# Reading a minibinder's interface, swap by swap

The target is a bacterial protein containing an immunity MXAN-0049 domain, and the chain shown may be only part of it. Its site consists mostly of loops, with a few strand and helix residues.

Target sequence: MYYVMACSGPVPIAAMDQAPRLPGGPWFTGARIDIQVPQPLQYTLSSTYRGTPKAFYGPGVPLIRNDLVGALREAGVDNFELFDAVLKDPVTGQERHDYKAFNVLGLVAAADMDKSQRAPINLESEMIDVFFDSLVIDASKTQGLLMFRLAQSVNAIIVHERVKQAVEKQGVPGMVFYKPEDWSG

Starting binder, 91 residues: QKKDLKPAAVILKRFKENGIDPEKVLKGDEEQVDLAMKVYLKLIEEFADDKELAAYFDKLNDQNTDPRAVRYLGYKYVKYKDDPEFKKYMQ

Predicted starting complex, target first:
């Protein structure tokens, strides 16, 4: 059983204002990062939309908190790369070093495009990324991976039930696991 | 998912009241996306105590500054603009 992994709290969340921009663009190809990454990567929270920093920020160059990394490893996930990061609060001047920049290895076309409720592939965008109203995962295409990026919606991180259980056991705040049929994005 | 038509319509009505065309937002029109993001972020604060809308905002994305959420709302509009239930919520 697979789920879409997200982080939606604890509310009110702290929004991200600035994240790194790197050669080659956002980290959603599933490929190893082979360029020299300037470390620590710099992330800045919003001065306006204040709250609790999330365990995971997915878009762009993703940012993950150490407790979630630990849960992924406990579940047996090993197909990711970490880079040093610093998370800055521009209002308080506080810097947090308990986060890493996060690259998921594996871009998998595991969506059943015939059974899913989704936008046509040829919507105004040349991107492989389409919008879904409901997702159906073809389990025969997951390659036995516990975690991967969905090729048909590259911001979506798909995880096996074993990962969901490990993250819930760790008690990582704000983590949400959507059944594919209940997920939209 | 027709379940989400009502909360999507609440947000989309506010887009249109502010001169935002959801179809242009879907297409990535820079000015329209910027306006939509401003309205969207204001609505997150405005509806923080509304359980249904707060849950819907959480479902749309995991970062408040990511414009994908407003583009997704544009997609919902284009897909359901002729649906009778959606049209009722948009009134």
């Amino acid at each position: 059983m697979y789920y879409v992994m997200a982080c939606s709290g604890p509310v009110p969340i702290a929004a991200m204002d600035q994240a790194p921009r790197l050669p080659g663009g956002p980290w959603f190809t599933g490929a190893r990062i082979d360029i020299q990454v300037p470390q620590p990567l710099q992330y800045t929270l919003s001065s306006t939309y204040r709250g609790t920093p999330k365990a995971f920020y997915g878009p762009g160059v993703p940012l993950i908190r150490n407790d979630l990394v630990g849960a992924l490893r406990e579940a047996g996930v090993d197909n990711f790369e970490l880079f040093d990061a610093v998370l800055k609060d521009p209002v308080t001047g506080q810097e947090r070093h308990d986060y890493k920049a996060f690259n998921v290895l594996g871009l998998v076309a595991a969506a059943d495009m015939d059974k899913s409720q989704r936008a046509p592939i040829n919507l105004e965008s040349e991107m492989i990324d389409v919008f879904f109203d409901s997702l159906v995962i073809d389990a025969s295409k997951t390659q036995g991976l516990l975690m991967f990026r969905l090729a048909q919606s590259v911001n979506a991180i798909i995880v096996h039930e074993r990962v969901k259980q490990a993250v819930e056991k760790q008690g990582v705040p704000g983590m949400v696991f959507y059944k594919p049929e209940d997920w939209s994005g | 998912q027709k379940k989400d038509l009502k909360p999507a319509a609440v947000i989309l009505k506010r887009f249109k009241e502010n001169g935002i065309d959801p179809e242009k937002v879907l297409k990535g029109d820079e000015e329209q996306v910027d306006l939509a993001m401003k309205v969207y972020l204001k609505l997150i604060e405005e509806f923080a105590d509304d359980k249904e809308l707060a849950a819907y905002f959480d479902k749309l994305n995991d970062q408040n500054t990511d414009p994908r959420a407003v583009r997704y709302l544009g997609y919902k509009y284009v897909k359901y603009k002729d649906d009778p239930e959606f049209k009722k919520y948009m009134q």

All structures and binding effects here are computed estimates that only experiments could confirm. Each candidate makes swaps in the reference, the best binder so far, which at first is the starting design.

## 1. Q1H, D66L, Y75Q

Problem: Do Q1H, D66L and Y75Q improve or worsen predicted binding?

Solution: They worsen it. In the reference, the binder's helix 5 sets Asp66 against target Pro59 and Tyr75 against target Ala119, Phe131 and Asp133, while Gln1 has no steady partner. The candidate cannot be placed reliably. Losing the ring at 75 may matter, but the swaps cannot be separated.

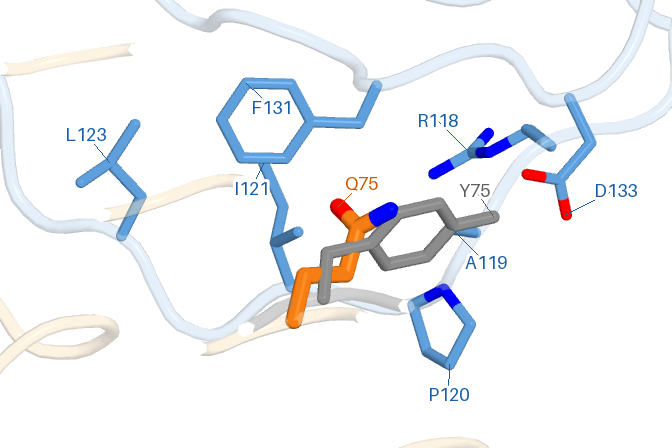
Y75Q near target Ala119, Phe131 and Asp133, with the old side chain gray, the new one orange and target residues blue. Throughout, dashed lines are the polar contacts of just the one model drawn; only those that persist from model to model count as bonds in the text.

## 2. Y75F

Problem: Is Y75F a predicted upgrade over the reference?

Solution: No, it's a sideways move. Phenylalanine gives up the hydrogen bond to target Asp133 but keeps the packing and adds target Arg118 and Phe132. The hydroxyl appears dispensable while the ring stays.

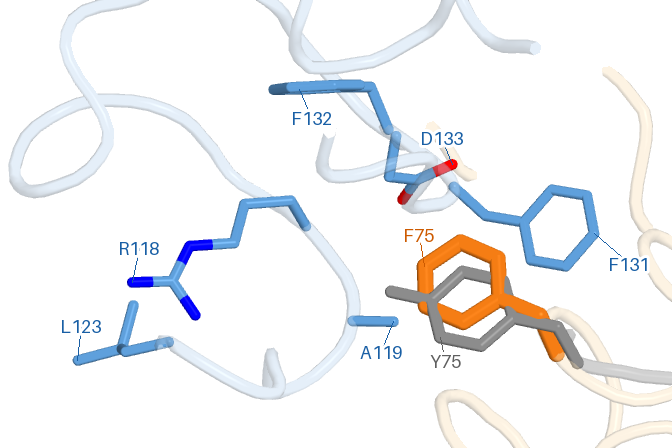
Y75F among target Arg118, Ala119, Phe131, Phe132 and Asp133.

## 3. K59F

Problem: Is K59F likely to make the binder stickier?

Solution: No, predicted binding is about unchanged. At this helix 4 position, lysine and phenylalanine both merely graze target Ser184. The ring finds no new surface to cover.

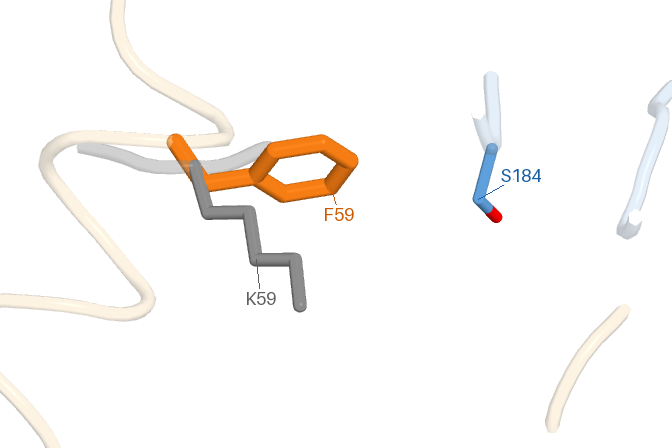
K59F near target Ser184, with the old binder laid onto the new pose.

## 4. D62N

Problem: Can you tell whether D62N helps or hurts predicted binding?

Solution: Neither; it looks neutral. In helix 4, Asp62 hydrogen-bonds to the backbone of target Gly58, whereas asparagine only brushes target Ala6, Cys7, Ser8 and Lys54. A new bond from binder Gln63 to the target's Ser184 backbone may compensate.

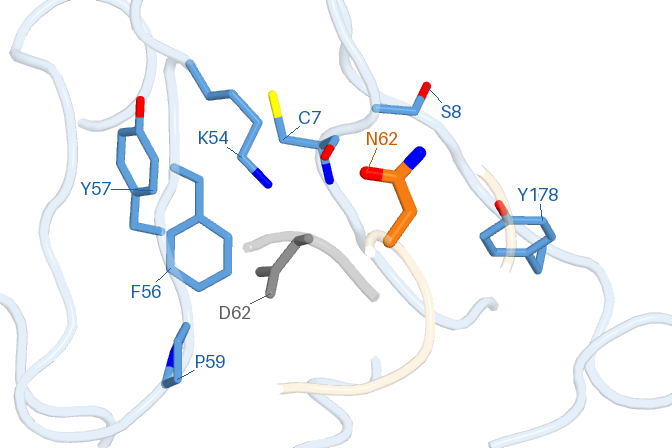
D62N near target Cys7, Ser8, Lys54 and Pro59.

## 5. Y75R

Problem: Does Y75R upgrade predicted binding?

Solution: No, it's a downgrade, and no dependable pose emerges. Arginine could in principle pair with target Asp133, but it removes the ring lying against target Ala119 and Phe131. Since phenylalanine is tolerated, this position seems to favor nonpolar packing over charge.

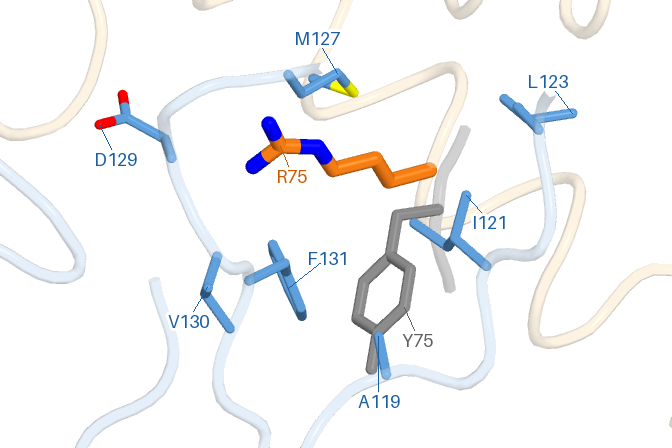
Y75R near target Ala119, Asp129 and Phe131.

## 6. K27E, K59H, R71Y

Problem: Are K27E, K59H and R71Y expected to make the binder stickier?

Solution: No, likely less sticky, with the binder's placement left uncertain. Of the three original residues, only Arg71 in helix 5 makes a firm contact, against target Phe131. That makes R71Y a suspect, though reversing the charge at 27 could also contribute.

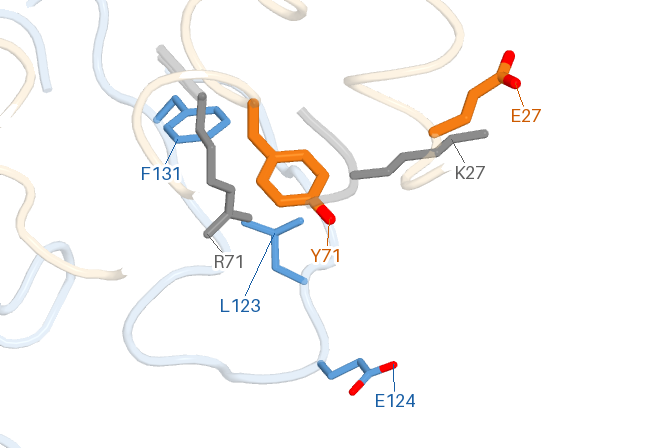
R71Y and K27E near target Leu123, Glu124 and Phe131.

## 7. L26Y

Problem: Does L26Y improve or worsen predicted binding?

Solution: It improves it. Leucine and tyrosine at this helix 2 position both rest against target Phe131. With the partner unchanged, a plausible explanation is that a broad ring covers that aromatic side chain better. Tyr26 enters the reference.

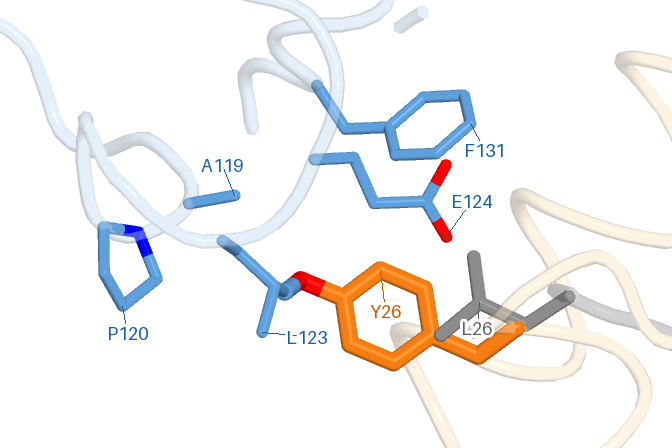
L26Y near target Pro120, Leu123 and Phe131.

## 8. Y26S, Q63S, Y75W

Problem: Are Y26S, Q63S and Y75W a predicted upgrade?

Solution: No, they're a downgrade, leaving no trustworthy pose. Binder Tyr26 and Tyr75 both contact target Phe131, and Gln63 meets target Pro59. Serine probably covers too little and tryptophan may be too bulky, but neither effect is isolated.

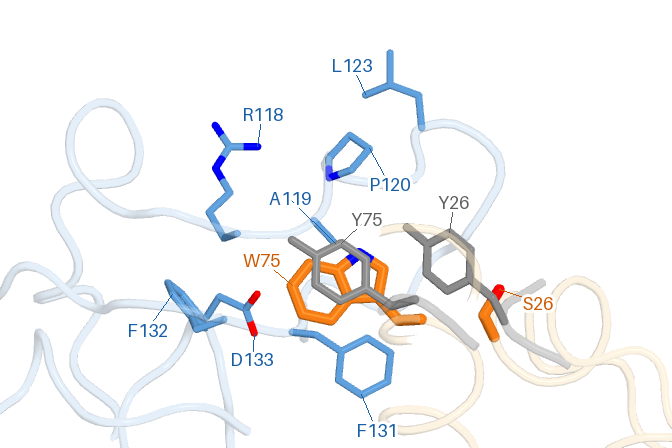
Y75W and Y26S near target Ala119, Phe131 and Asp133.

## 9. K59Y, T65P, Y72F

Problem: Are K59Y, T65P and Y72F likely to make the binder stickier?

Solution: Yes, it is predicted to be far stickier. Where lysine made only glancing contacts, Tyr59 lies against target Tyr178 and hydrogen-bonds to the target's Ser184 backbone, which phenylalanine's side chain could not do. Pro65 trades threonine's faint contact with target Met16 for packing with target Pro59 and Asn155, and may stiffen its loop. In helix 5, Phe72 stays against target Phe131, Ser184 and Gly185 without tyrosine's hydrogen bonds.

The pose shifts, bringing binder Gln1 to target Asp133 and Asp182, while binder Asp66 and Tyr75 each lose a hydrogen bond. No swap can take sole credit, and all three carry forward.

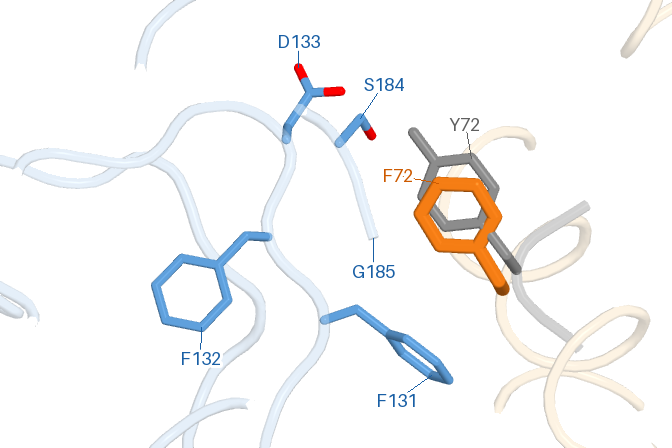
Y72F beside target Phe131, Asp133, Ser184 and Gly185.

## 10. E45Q, R68Y, F72L

Problem: Will E45Q, R68Y and F72L help or hurt predicted binding?

Solution: They hurt it greatly, and the pose becomes unreliable. In helix 5, Arg68 forms a salt bridge with target Asp129, bonds to the target's Val130 backbone and leans on target Phe131. Tyrosine cannot supply that charge, and Leu72 removes a ring from the same patch. Both seem likelier causes than changing Glu45, which just skims target Tyr49.

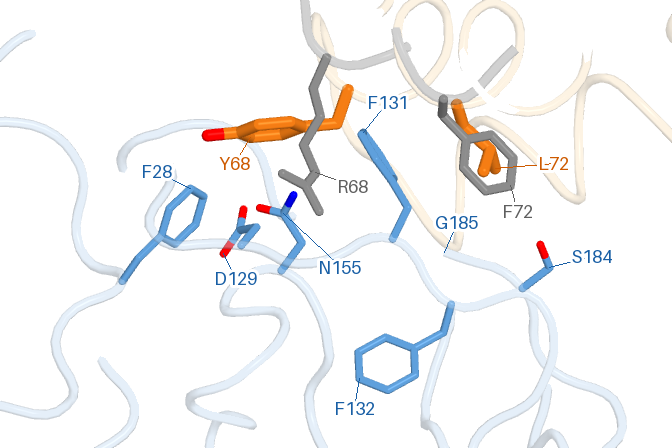
R68Y and F72L near target Asp129, Phe131 and Gly185.

## 11. N64E

Problem: Is N64E an upgrade in predicted binding?

Solution: No, it's a downgrade. Both residues at this loop position touch target Gly185, and binder Asp62 even gains a salt bridge to target Lys54. The contacts don't explain the loss, though extra negative charge may suit this spot poorly.

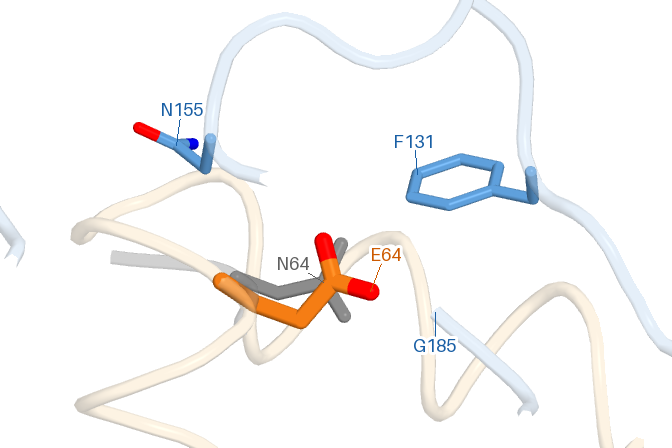
N64E near target Phe131, Asn155 and Gly185.

## 12. F72K

Problem: Is F72K expected to make the binder stickier?

Solution: No, likely far less sticky. Lysine still reaches target Phe131 and Gly185 but loses Ser184. The pose shifts, and binder Gln1 loses bonds to target Asp133 and Asp182, although binder Tyr75 regains its bond to Asp133. A flexible, charged chain apparently cannot seat the binder as a flat ring does.

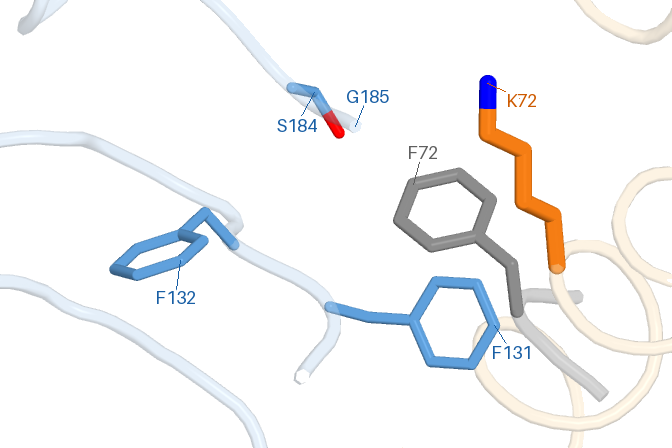
F72K beside target Phe131, Ser184 and Gly185.

## 13. Q63I, Y75H, K76L

Problem: Do Q63I, Y75H and K76L improve or worsen predicted binding?

Solution: They worsen it sharply. Ile63 exchanges glutamine's hydrogen bond to target Trp183 for contacts with target Asn155 and Gly185. His75 bonds to target Asp133 but no longer covers target Arg118 or Ala119. Leu76 forfeits lysine's salt bridge to Asp133, and binder Gln1 loses contacts too. The losses probably add up.

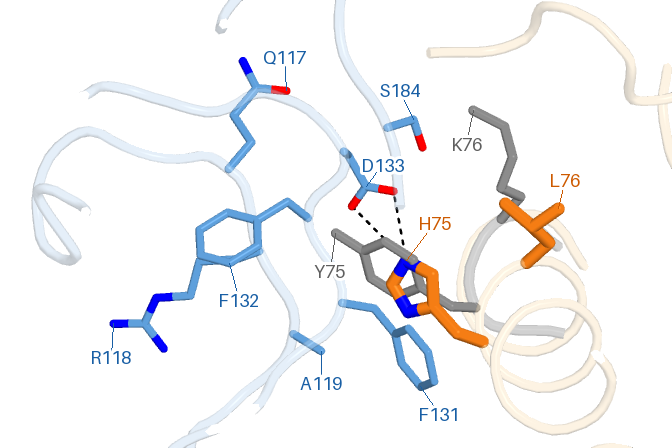
Y75H and K76L near target Arg118, Ala119, Phe131 and Asp133.

## 14. N18A, N61S, D62S

Problem: Are N18A, N61S and D62S a predicted upgrade over the reference?

Solution: Yes, they're an upgrade. Position 18, in helix 1, has no steady target contact either way, and 61 and 62 remain only lightly engaged near target Pro59. However, binder Asp58 gains packing with target Ser8, and binder Asn64 bonds to target Asn155 as Pro65 lets go of it. Smaller side chains may help helix 4 settle. All three swaps are kept.

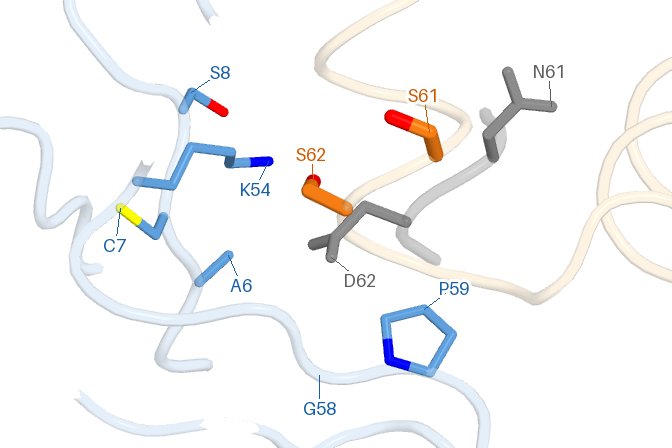
D62S and N61S near target Ser8, Lys54 and Pro59.

## 15. K16V, V33I, L35A

Problem: Should K16V, V33I and L35A make the binder stickier?

Solution: No, it is predicted to be less sticky. These positions in helices 1 and 3 have no steady target contact before or after. Binder Asn64 loses its bond to target Asn155, while binder Arg68 gains one to target Ser153. The cause is unclear and may lie in the binder's own fold.

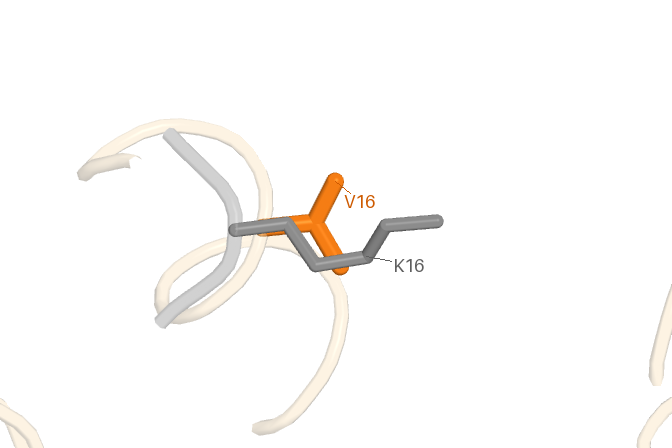
K16V, with no target residue close enough to draw.

## 16. D58R, R68E, F72N

Problem: Can you tell whether D58R, R68E and F72N help or hurt predicted binding?

Solution: They hurt it badly, and no convincing pose remains. In the reference, binder Asp58 pairs with target Lys54, and binder Arg68 with target Asp129. Reversing both charges would turn attraction into repulsion, while Asn72 takes a ring away from target Phe131. Any of these could contribute.

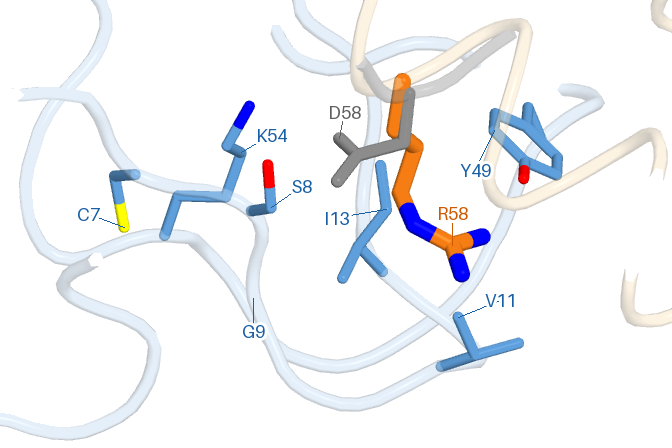
D58R near target Ser8, Ile13 and Lys54, with the candidate laid onto the earlier design's pose.

## 17. Y26F, Q63N, K79A

Problem: Do Y26F, Q63N and K79A upgrade predicted binding?

Solution: No, they're a large downgrade. Phe26 still meets target Phe131 and Asn63 still bonds to target Trp183, but Ala79 loses lysine's contact with target Asp133. Binder Gln1, Lys3 and Asn64 each lose a hydrogen bond, while new contacts include a salt bridge from Lys3 to target Asp182. These changes don't clearly account for so steep a drop.

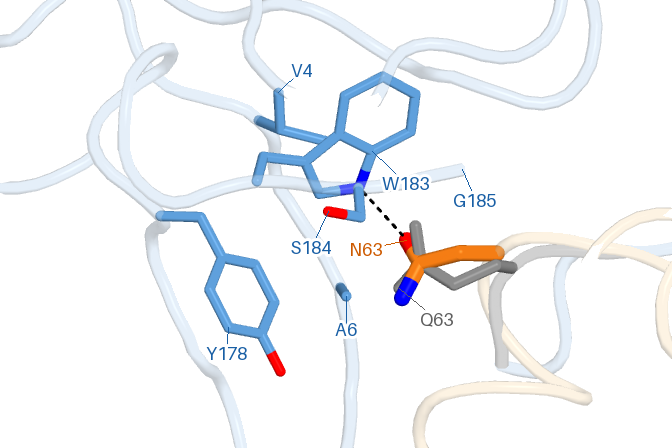
Q63N near target Tyr178, Trp183 and Ser184.

## 18. E45K, S62D, F72Y

Problem: Are E45K, S62D and F72Y likely to make the binder stickier?

Solution: No, predicted binding weakens. Lys45 newly grazes target Tyr49, Asp62 forms a salt bridge with target Lys54, and Tyr72 adds a hydrogen bond to target Ser184. Yet the contacts gained in candidate 14, binder Asp58 to target Ser8 and binder Asn64 to target Asn155, disappear. Added polar contacts need not mean a better fit.

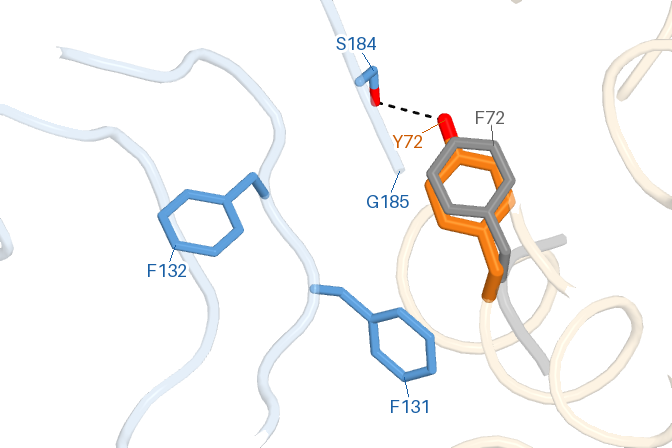
F72Y beside target Phe131, Ser184 and Gly185.

## What this target wants

The best design is candidate 14, carrying N18A, L26Y, K59Y, N61S, D62S, T65P and Y72F. Its predicted binding is far better than the starting design's, and its interface is modelled with confidence.

Final binder: QKKDLKPAAVILKRFKEAGIDPEKVYKGDEEQVDLAMKVYLKLIEEFADDKELAAYFDYLSSQNPDPRAVRFLGYKYVKYKDDPEFKKYMQ

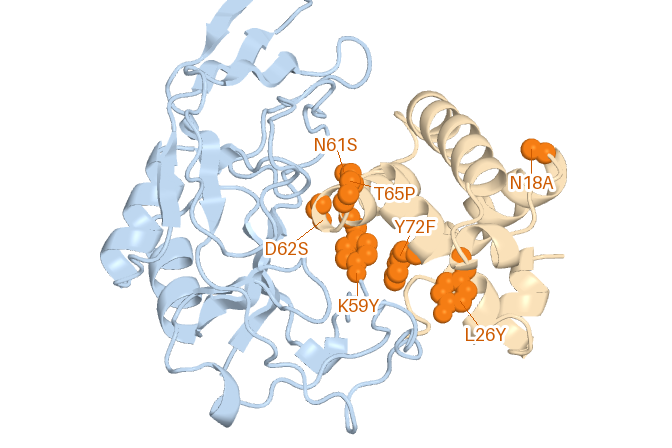
The final complex, with the target pale blue, the binder pale orange and side chains that differ from the start as orange spheres.

The predictions favor surrounding target Phe131 with aromatic rings at binder positions 26, 72 and 75, alongside Arg68 and Arg71. Single swaps give the clearest evidence: tyrosine beats leucine at 26, phenylalanine far outperforms lysine at 72, and 75 accepts tyrosine or phenylalanine but suffers with arginine.

Around that patch, the predictions favor matched charges: binder Arg68 with target Asp129, binder Lys76 and Lys79 near target Asp133, and binder Asp58 with target Lys54. Binder Gln1, Tyr59 and Gln63 hydrogen-bond to the target's Glu181–Ser184 stretch, while binder Asn64 bonds to target Asn155 and Pro65 rests against target Pro59. Small serines at binder positions 61 and 62 also appear suitable. Support for these choices comes mostly from contacts and combined swaps, so it is less certain.

The predictions argue against stripping rings from around target Phe131, breaking the established charge pairs, or placing glutamate at binder position 64. They also caution against assuming that an extra salt bridge helps, or that swaps away from the interface are harmless.